Biochemist: Which surface of the target does this antibody Fv cover?

Structural biologist: It covers two helical stretches, the loop between them and the C-terminal tail of a DUF3791 domain-containing protein from Bacteroidales. All structures and binding changes here are computed, not measured in a lab.

Biochemist: I'll number each chain sequentially, without an antibody scheme.

Target: MDKEVKNKIEYMIACISEFADRYGLSSRQAFSYLYFYKGIAFLDNSYEAEHQFSIEDAVDDVTDYCKRQGGALA

Starting design: VH: QVQLVQSGGGVVQPRRSLRLSCAASGFTFSDSNMHWVRQAPGKGLEWVAVILKKGNLKYYADSVKGRFTVSRDNSKNTLYLQMNSLRAEDTSVYYCARVKVDTDVLSLDDEEEVTWGQGTLVTVSS VL: QPVLTQPPSASGSPGQRVTISCSGSSSFFGRNFINWYQQLPGTAPKLLIYSNDNRASGVPDRFSGSKSGTSASLAISGLQSEDEAVYYCAALGLNDNQDTVFGGGTKLTVL

The two are predicted to dock like this:
């Protein structure tokens, strides 16, 4: 696996796990919510900008993005 | 063994207040989200409130918002429900429930554990 | 309109297989996972099934869960008299205040 692809996958896993922890969800529930409200795509598309900040900052941003997509979690 | 011991129920007049307690043992209380669920006599289950493990996020059913406050004291392993402005329709058996979920994306098993207290009756009548 | 709808009752004879349904909108079911709880008379509920089809620890394999686009089912094979209880489906409602939503319950009678 290419090193940069591996780093991106690990980053996205960390974001999903932190999102799950923050909102009291299982990892499956967190992934389902993030996928449905385009949060997974957001993290994928914004990796270059977001991975330079903390995981907590990225989760703040994806929370706001999902909310604009119709999600209720804040 | 995981255990939730409930207290604080009883008979109370309308518009009065009551505080329920749920004492936890046998697990790491600070790692669990805690819920209140009620059941009116002869009726189904109704979710009431949740407080997340850090205590920083709380959510309420619309039927109790502004009247009930959930809180936790992780140093005493105790969950609370402060019930103000009680109404006849609040008459129910109140259960506390511990919910532990796996937040690790890499886990092969997405295990979920739910433990219920035995319930405490709150009766609101004149 | 209830978010999760269950038949109020179901019945079966010992040794038979029964199913209990739980229905909702396609959008709700498309993004939410279903749990099943058993409540024996006079007792607190007990988790049977989580995340649609996973049995909780200590639950016999004759209990199974499934989910499709607009419904979920709890199946009980080899029905026994101790299975007489009320069964609830439930889901975490992520559309609003992160509410846990229960179905109305299905009272299972073992004939």
């Amino acid at each position: 696996m290419d090193k940069e692809v591996k780093n991106k996958i690990e980053y996205m896993i960390a974001c999903i796990s932190e999102f799950a922890d923050r909102y009291g969800l299982s990892s499956r529930q967190a992934f389902s919510y993030l996928y449905f409200y385009k949060g997974i795509a957001f993290l994928d598309n914004s990796y270059e900008a977001e991975h330079q900040f903390s995981i907590e900052d990225a989760v703040d941003d994806v929370t706001d993005y999902c909310k604009r997509q119709g999600g209720a979690l804040a | 063994q995981v255990q939730l011991v409930q207290s604080g129920g009883g008979v109370v007049q309308p518009r009065r207040s009551l505080r329920l307690s749920c004492a936890a043992s046998g697990f790491t209380f600070s790692d669990s989200n805690m819920h209140w669920v009620r059941q009116a006599p002869g009726k189904g289950l109704e979710w009431v409130a949740v407080i997340l493990k850090k205590g920083n996020l709380k959510y309420y059913a619309d039927s109790v918002k502004g009247r009930f406050t959930v809180s936790r004291d992780n140093s005493k392993n105790t969950l609370y429900l402060q019930m103000n402005s009680l109404r006849a329709e609040d008459t129910s058996v109140y259960y506390c429930a511990r919910v532990k979920v796996d937040t690790d994306v890499l886990s092969l098993d997405d295990e979920e554990e739910v433990t219920w207290g035995q319930g405490t009756l709150v009766t609101v009548s004149s | 309109q209830p978010v999760l709808t269950q038949p109020p009752s179901a019945s079966g004879s010992p040794g038979q297989r029964v199913t209990i349904s739980c229905s909702g909108s396609s959008s709700f079911f498309g993004r939410n996972f279903i749990n099943w709880y058993q409540q024996l008379p006079g007792t607190a509920p007990k988790l049977l099934i989580y995340s649609n089809d996973n049995r909780a620890s200590g639950v016999p394999d004759r209990f199974s869960g499934s989910k499709s686009g607009t419904s979920a089912s709890l199946a009980i094979s080899g029905l026994q008299s101790e299975d007489e209880a009320v069964y609830y489906c439930a889901a975490l409602g992520l559309n609003d205040n992160q509410d846990t939503v229960f179905g109305g319950g299905t009272k299972l009678t073992v004939l």

Light Arg31 touches target Ser32, Phe36 and Tyr37. What does R31P do?

Structural biologist: Computed binding holds level, so the starting design remains the incumbent, the best so far and the base for each new design. Proline keeps the Ser32 backbone hydrogen bond and Phe36 packing, and the lost Tyr37 bond seems dispensable.

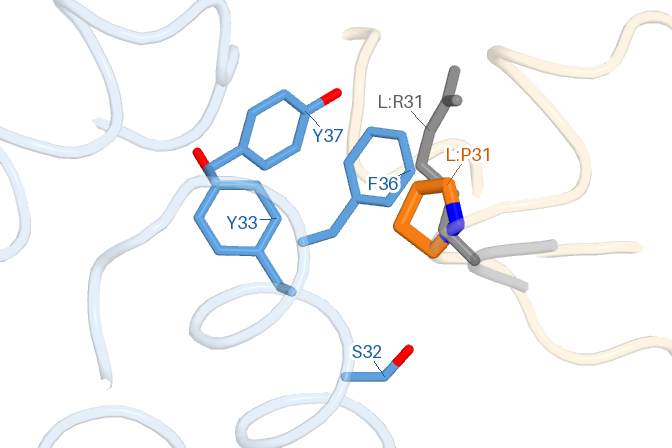
Light R31P, old side chain gray and new orange, with target Ser32, Phe36 and Tyr37 in blue. Here and below, any dashes link polar atoms that lie close in one sampled model; the text follows the consensus of the predictions, so the two can differ.

Biochemist: Heavy Asn33 hydrogen-bonds to the target's Gly24 backbone. And N33E?

Structural biologist: Computed binding goes down sharply. No reliable complex emerges, but a carboxylate may be a poor partner for backbone carbonyls.

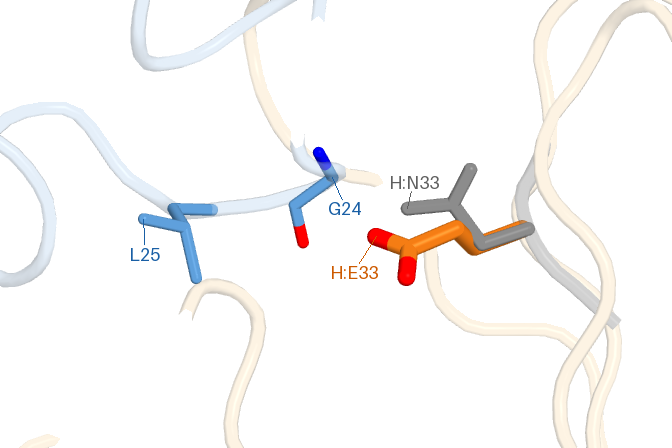
Heavy N33E, overlaid on the earlier pose, near target Gly24 and Leu25.

Biochemist: Suppose light R31G accompanies light L92I, where leucine grazes target Leu25 and Gln29?

Structural biologist: Computed binding goes down. Glycine only brushes target Ser32, and isoleucine Gln29. Losing the Phe36 packing that proline preserves may matter, though either mutation could be responsible.

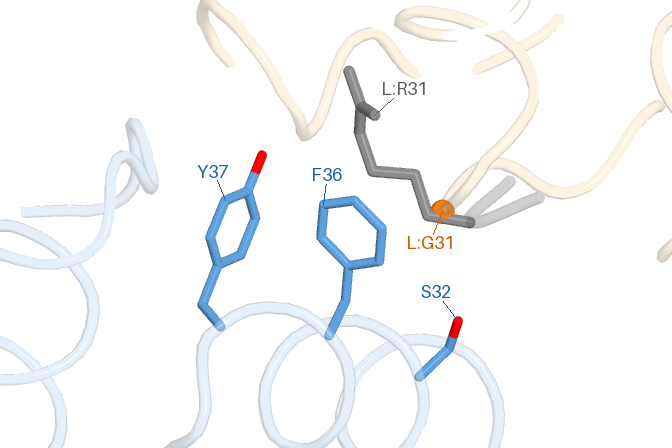
Light R31G with target Ser32, Phe36 and Tyr37.

Biochemist: Heavy Leu57 rests on target Tyr23, and heavy Asp110 salt-bridges target Arg28. What about L57F with D110T?

Structural biologist: Down goes computed binding, and the pose is uncertain. Threonine cannot form that salt bridge, which is one possible cause.

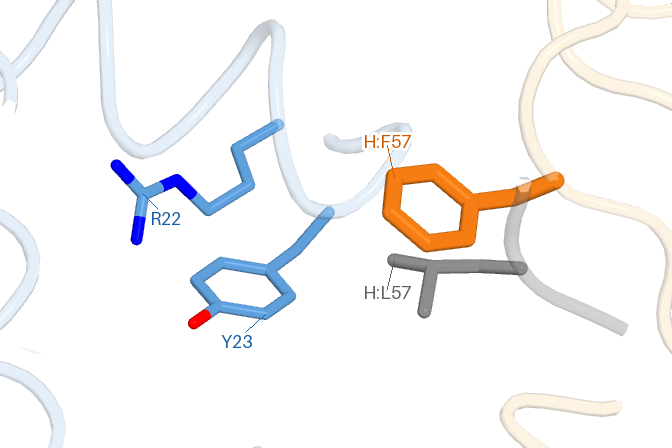
Heavy L57F near target Arg22 and Tyr23.

Biochemist: Light Gln98 bonds to the target's Tyr23 backbone and touches its Leu73. How does Q98W fare?

Structural biologist: Computed binding goes up, making this the incumbent. Tryptophan gives up the bond but keeps Leu73, which light Leu94 now also reaches, and light Ser51 gains a bond to target Arg28. A large ring probably suits the nonpolar surface around Leu73.

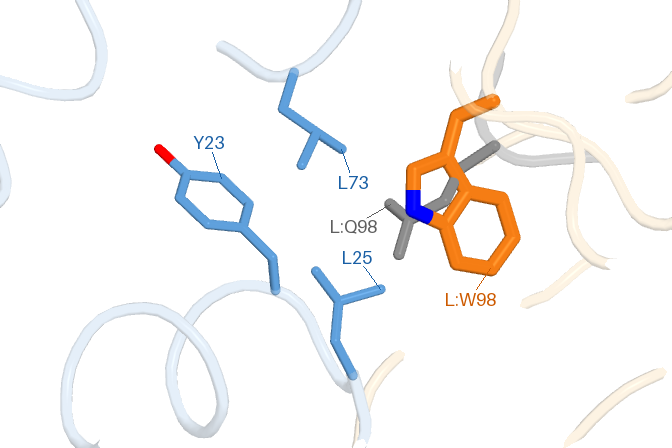
Light Q98W with target Tyr23, Leu25 and Leu73.

Biochemist: Heavy Leu52 lies against target Tyr23 and Gly24, and heavy Leu106 against Ile13. What of L52R plus L106F?

Structural biologist: Computed binding goes far down, with no dependable pose. Added charge or bulk may disrupt these nonpolar contacts.

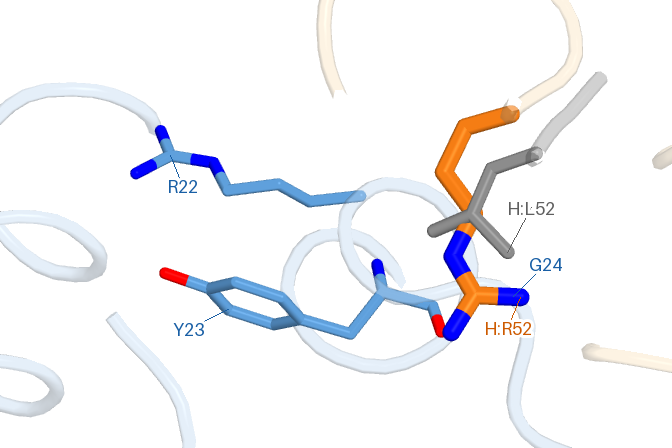
Heavy L52R near target Arg22, Tyr23 and Gly24.

Biochemist: Light Ser51 has that Arg28 bond, while light Leu94 contacts target Leu25, Tyr33 and Leu73. And S51I with L94I?

Structural biologist: The pair sends computed binding steeply down, and the antibody's placement is unclear. The missing hydroxyl or the altered branching could be responsible.

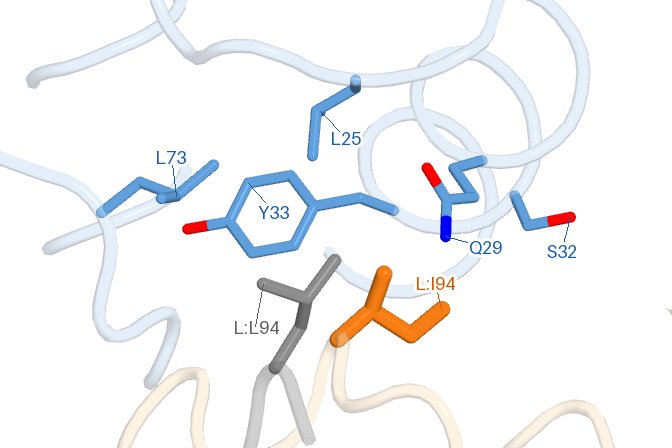
Light L94I with target Leu25, Tyr33 and Leu73.

Biochemist: What if heavy L52T and L57W replace both leucines on target Tyr23?

Structural biologist: Computed binding goes down. Both still touch Tyr23, and tryptophan reaches target Leu73, but heavy Asn33 loses its Gly24 bond and heavy Lys54 its salt bridge to target Asp21. The grip on the loop apparently loosens.

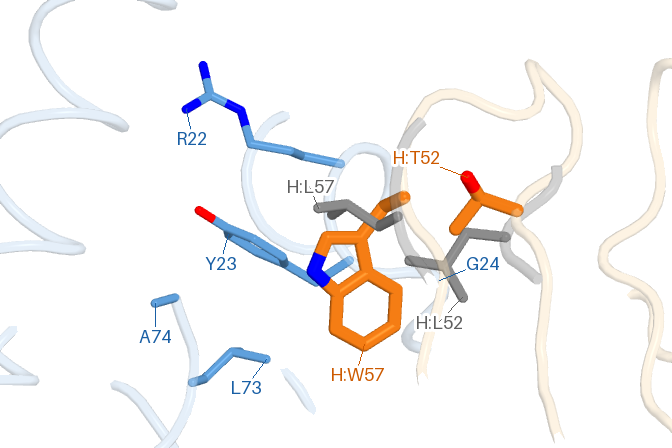
Heavy L52T and L57W with target Tyr23, Gly24 and Leu73.

Biochemist: Heavy Asp102 pairs backbones with target Ser27, and light Arg31 still meets Ser32, Phe36 and Tyr37. How about D102N with R31P?

Structural biologist: Computed binding goes up, and both join the incumbent. Their backbone bonds and the Phe36 packing persist, while heavy Asn33 and Lys53 gain bonds to the target backbone at Tyr23 and Asp21, respectively. R31P alone is neutral in the starting design, so D102N or the combination probably helps.

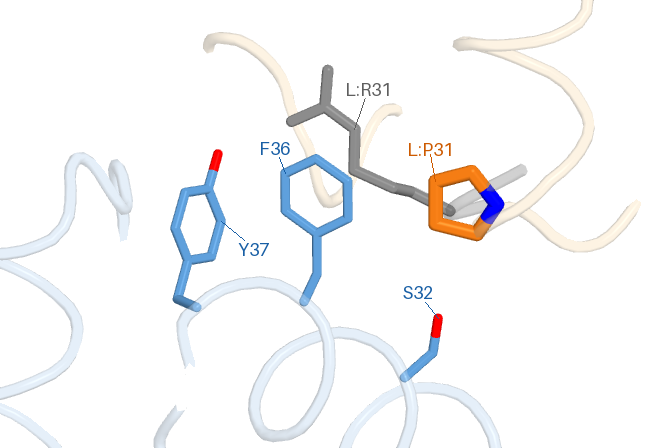
Light R31P beside target Ser32, Phe36 and Tyr37.

Biochemist: Heavy Val105 sits against target Ile13, Ile16 and Ser17, and light Asn54 grazes Arg28. What follows V105Q with N54Q?

Structural biologist: Computed binding hardly moves, so the incumbent stays. Heavy Gln105 only skims Ser17, and light Gln54 has no lasting contact. New bonds from heavy Asp110 to target Ser27 may compensate.

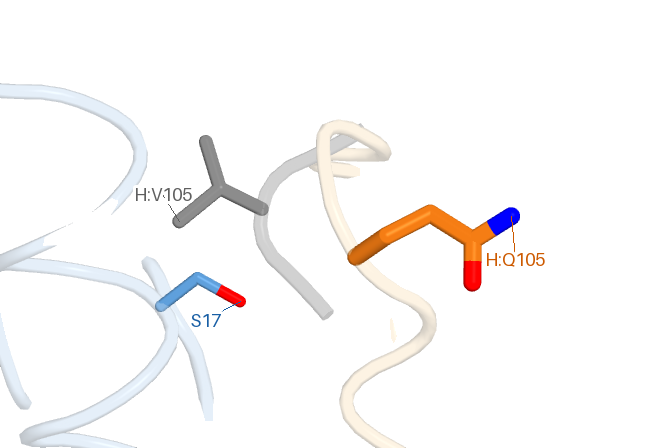
Heavy V105Q near target Ser17, with the old binder overlaid on the new pose.

Biochemist: Heavy Asp104 brushes target Ser17 and Ser27. What about D104S together with heavy L52R, at the Tyr23 contact?

Structural biologist: Computed binding goes down heavily, leaving no trustworthy pose. Both designs containing L52R behave this way, which casts suspicion on arginine without isolating it.

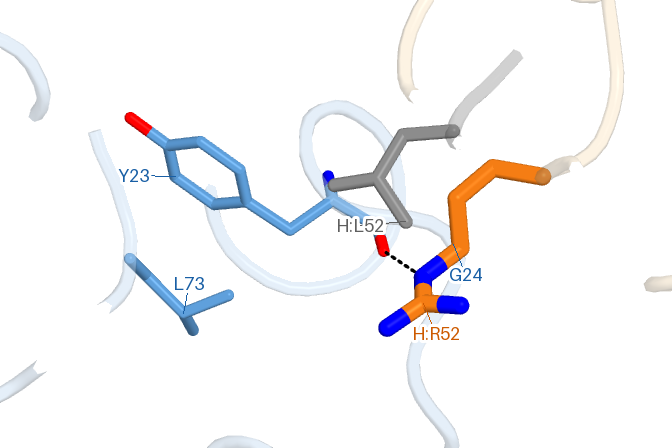
Heavy L52R near target Tyr23, Gly24 and Leu73.

Biochemist: Light Trp98 now touches target Leu25, Tyr33, Ala72 and Leu73. And W98Y with heavy D104S?

Structural biologist: That takes computed binding down. Serine stays marginal, while tyrosine bonds to the target's Tyr23 backbone but misses Tyr33 and Ala72. The smaller ring may cover too little, though serine could contribute.

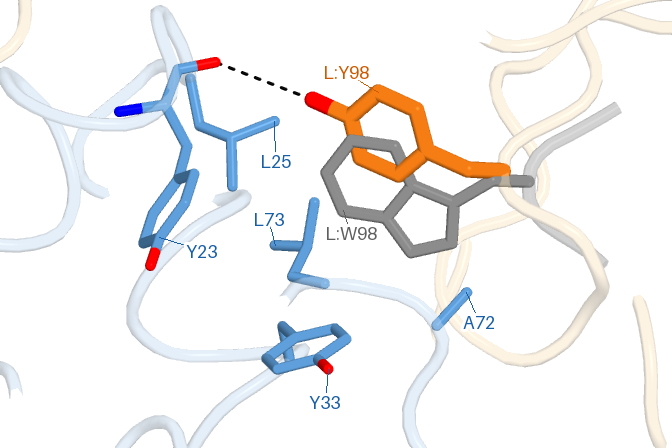
Light W98Y with target Tyr23, Leu25, Tyr33, Ala72 and Leu73.

Biochemist: And light W98R alone, on that same patch?

Structural biologist: Computed binding goes a long way down. Arginine also bonds to Tyr23 but retains only Leu73 of the four packing partners. Nonpolar coverage seems worth more than that bond.

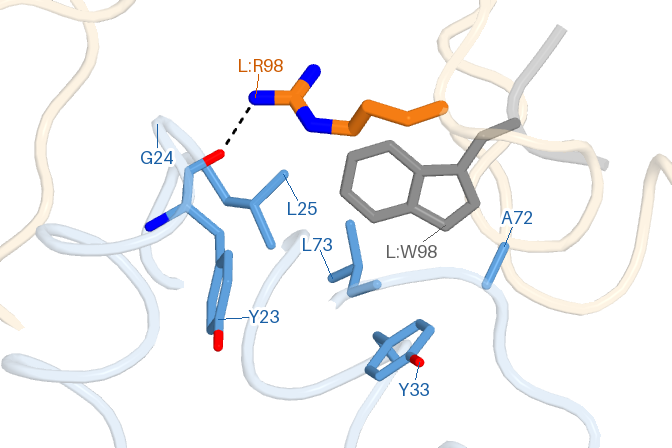
Light W98R with target Tyr23, Leu25, Tyr33 and Leu73.

Biochemist: Heavy Asp104 skims target Ser17 and Ser27, as light Asn54 does Arg28. What do D104E and N54Q give?

Structural biologist: Computed binding goes down markedly. Glutamate gains a backbone bond to Ser27, and glutamine makes no stable contact. These contacts don't explain the drop.

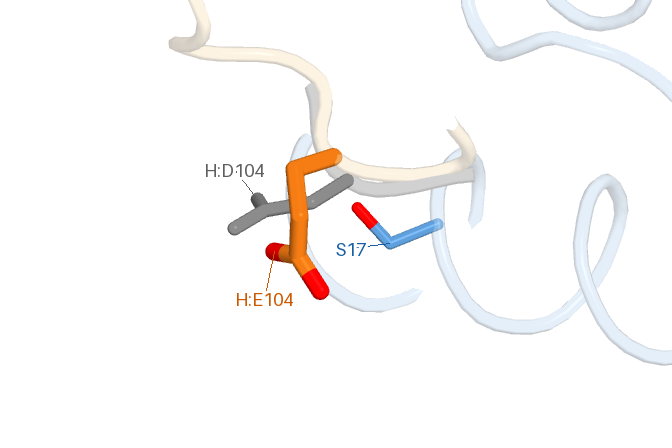
Heavy D104E near target Ser17.

Biochemist: What about light N54K, at that faint Arg28 contact?

Structural biologist: Computed binding is about the same, and the incumbent stands. Lysine puts a positive charge near Arg28, perhaps offset by light Ser51 regaining its bond there.

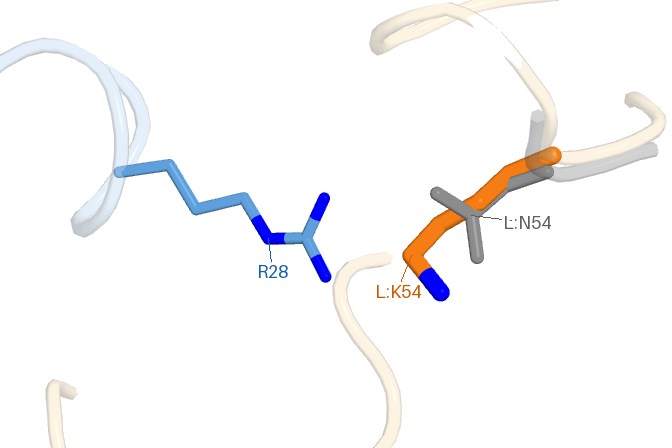
Light N54K near target Arg28.

Biochemist: Heavy Lys54 now lies near the target's similarly charged Arg22. And K54E?

Structural biologist: There is no real change in computed binding, so it isn't kept. Glutamate finds no steady partner, suggesting that this charge matters little.

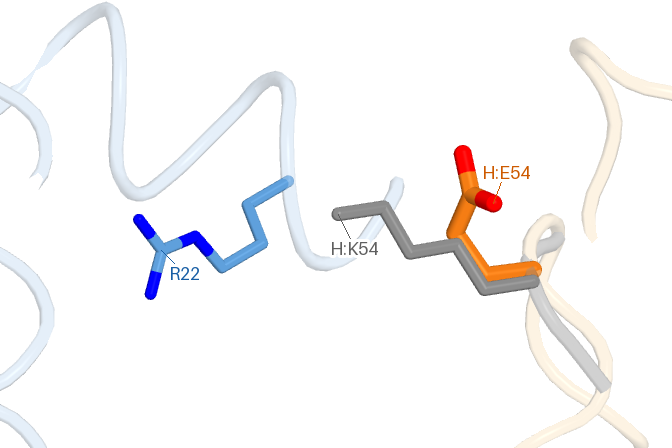
Heavy K54E near target Arg22.

Biochemist: Light Leu94 now leans on target Gln29, and light Asp96 grazes Tyr37 and Ala72. How do L94W and D96E fare?

Structural biologist: They push computed binding far down. Tryptophan reaches target Ser32, Tyr33 and Tyr37, and glutamate brushes Ala72, but heavy Asn33 and Lys53 lose their added backbone bonds. Bulk here may shift the heavy chain.

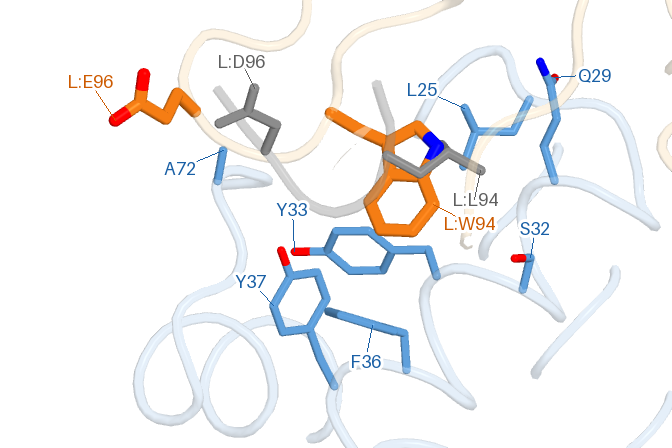
Light L94W and D96E with target Gln29, Tyr33, Tyr37 and Ala72.

Biochemist: What about light L94R at that Gln29 contact, plus heavy D110E at the Arg28 salt bridge?

Structural biologist: Computed binding goes down sharply. Arginine meets target Tyr33, glutamate scarcely reaches Arg28, and the same backbone bonds vanish. Bulk at light 94 and the lost salt bridge are both plausible causes.

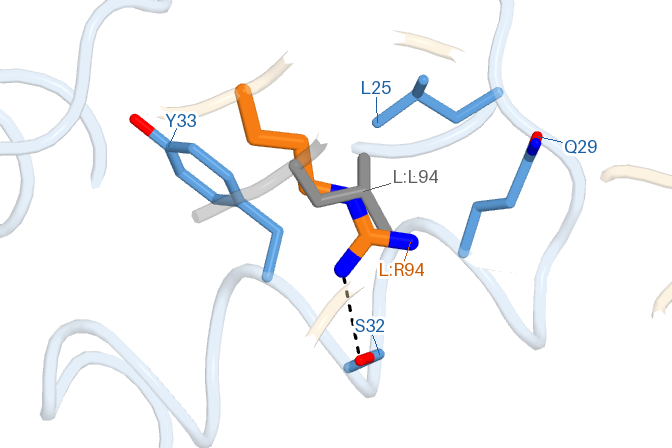
Light L94R with target Leu25, Gln29 and Tyr33.

Biochemist: Which design is best overall?

Structural biologist: The incumbent carrying heavy D102N, light R31P and light Q98W. Its computed binding is far above the starting design's, and its interface is confidently predicted.

Final design: VH: QVQLVQSGGGVVQPRRSLRLSCAASGFTFSDSNMHWVRQAPGKGLEWVAVILKKGNLKYYADSVKGRFTVSRDNSKNTLYLQMNSLRAEDTSVYYCARVKVNTDVLSLDDEEEVTWGQGTLVTVSS VL: QPVLTQPPSASGSPGQRVTISCSGSSSFFGPNFINWYQQLPGTAPKLLIYSNDNRASGVPDRFSGSKSGTSASLAISGLQSEDEAVYYCAALGLNDNWDTVFGGGTKLTVL

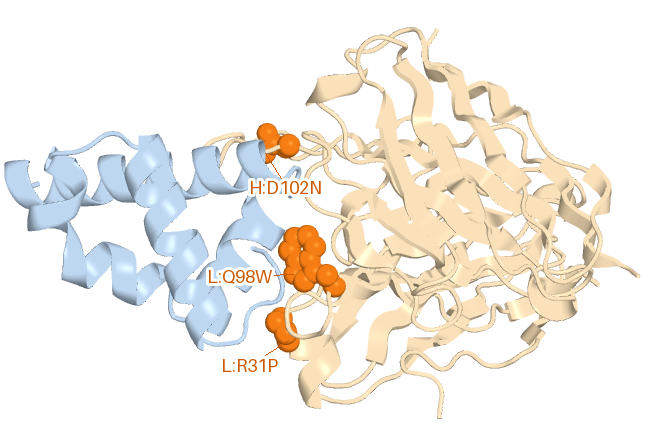
The final complex, target pale blue and binder pale orange, with the mutated side chains as orange spheres.

Biochemist: So what does this target want from a binder?

Structural biologist: The predictions favor a large aromatic at light 98, preferably tryptophan, covering target Leu25, Tyr33, Ala72 and Leu73. Light 31 can be proline or arginine, both of which reach target Phe36. Around the target's Asp21 to Gly24, they favor hydrogen bonds from heavy Asn33 and Lys53, with leucines at heavy 52 and 57 against Tyr23. The best design also pairs heavy Asn102 with the target's Ser27 backbone and heavy Asp110 with Arg28.

They disfavor glutamate at heavy 33 and arginine at light 98. Less certainly, since these mutations come in pairs, they argue against replacing heavy Leu52, Asp104 or Asp110, or light Leu94. Changing the charge at position 54 of either chain is predicted to gain nothing.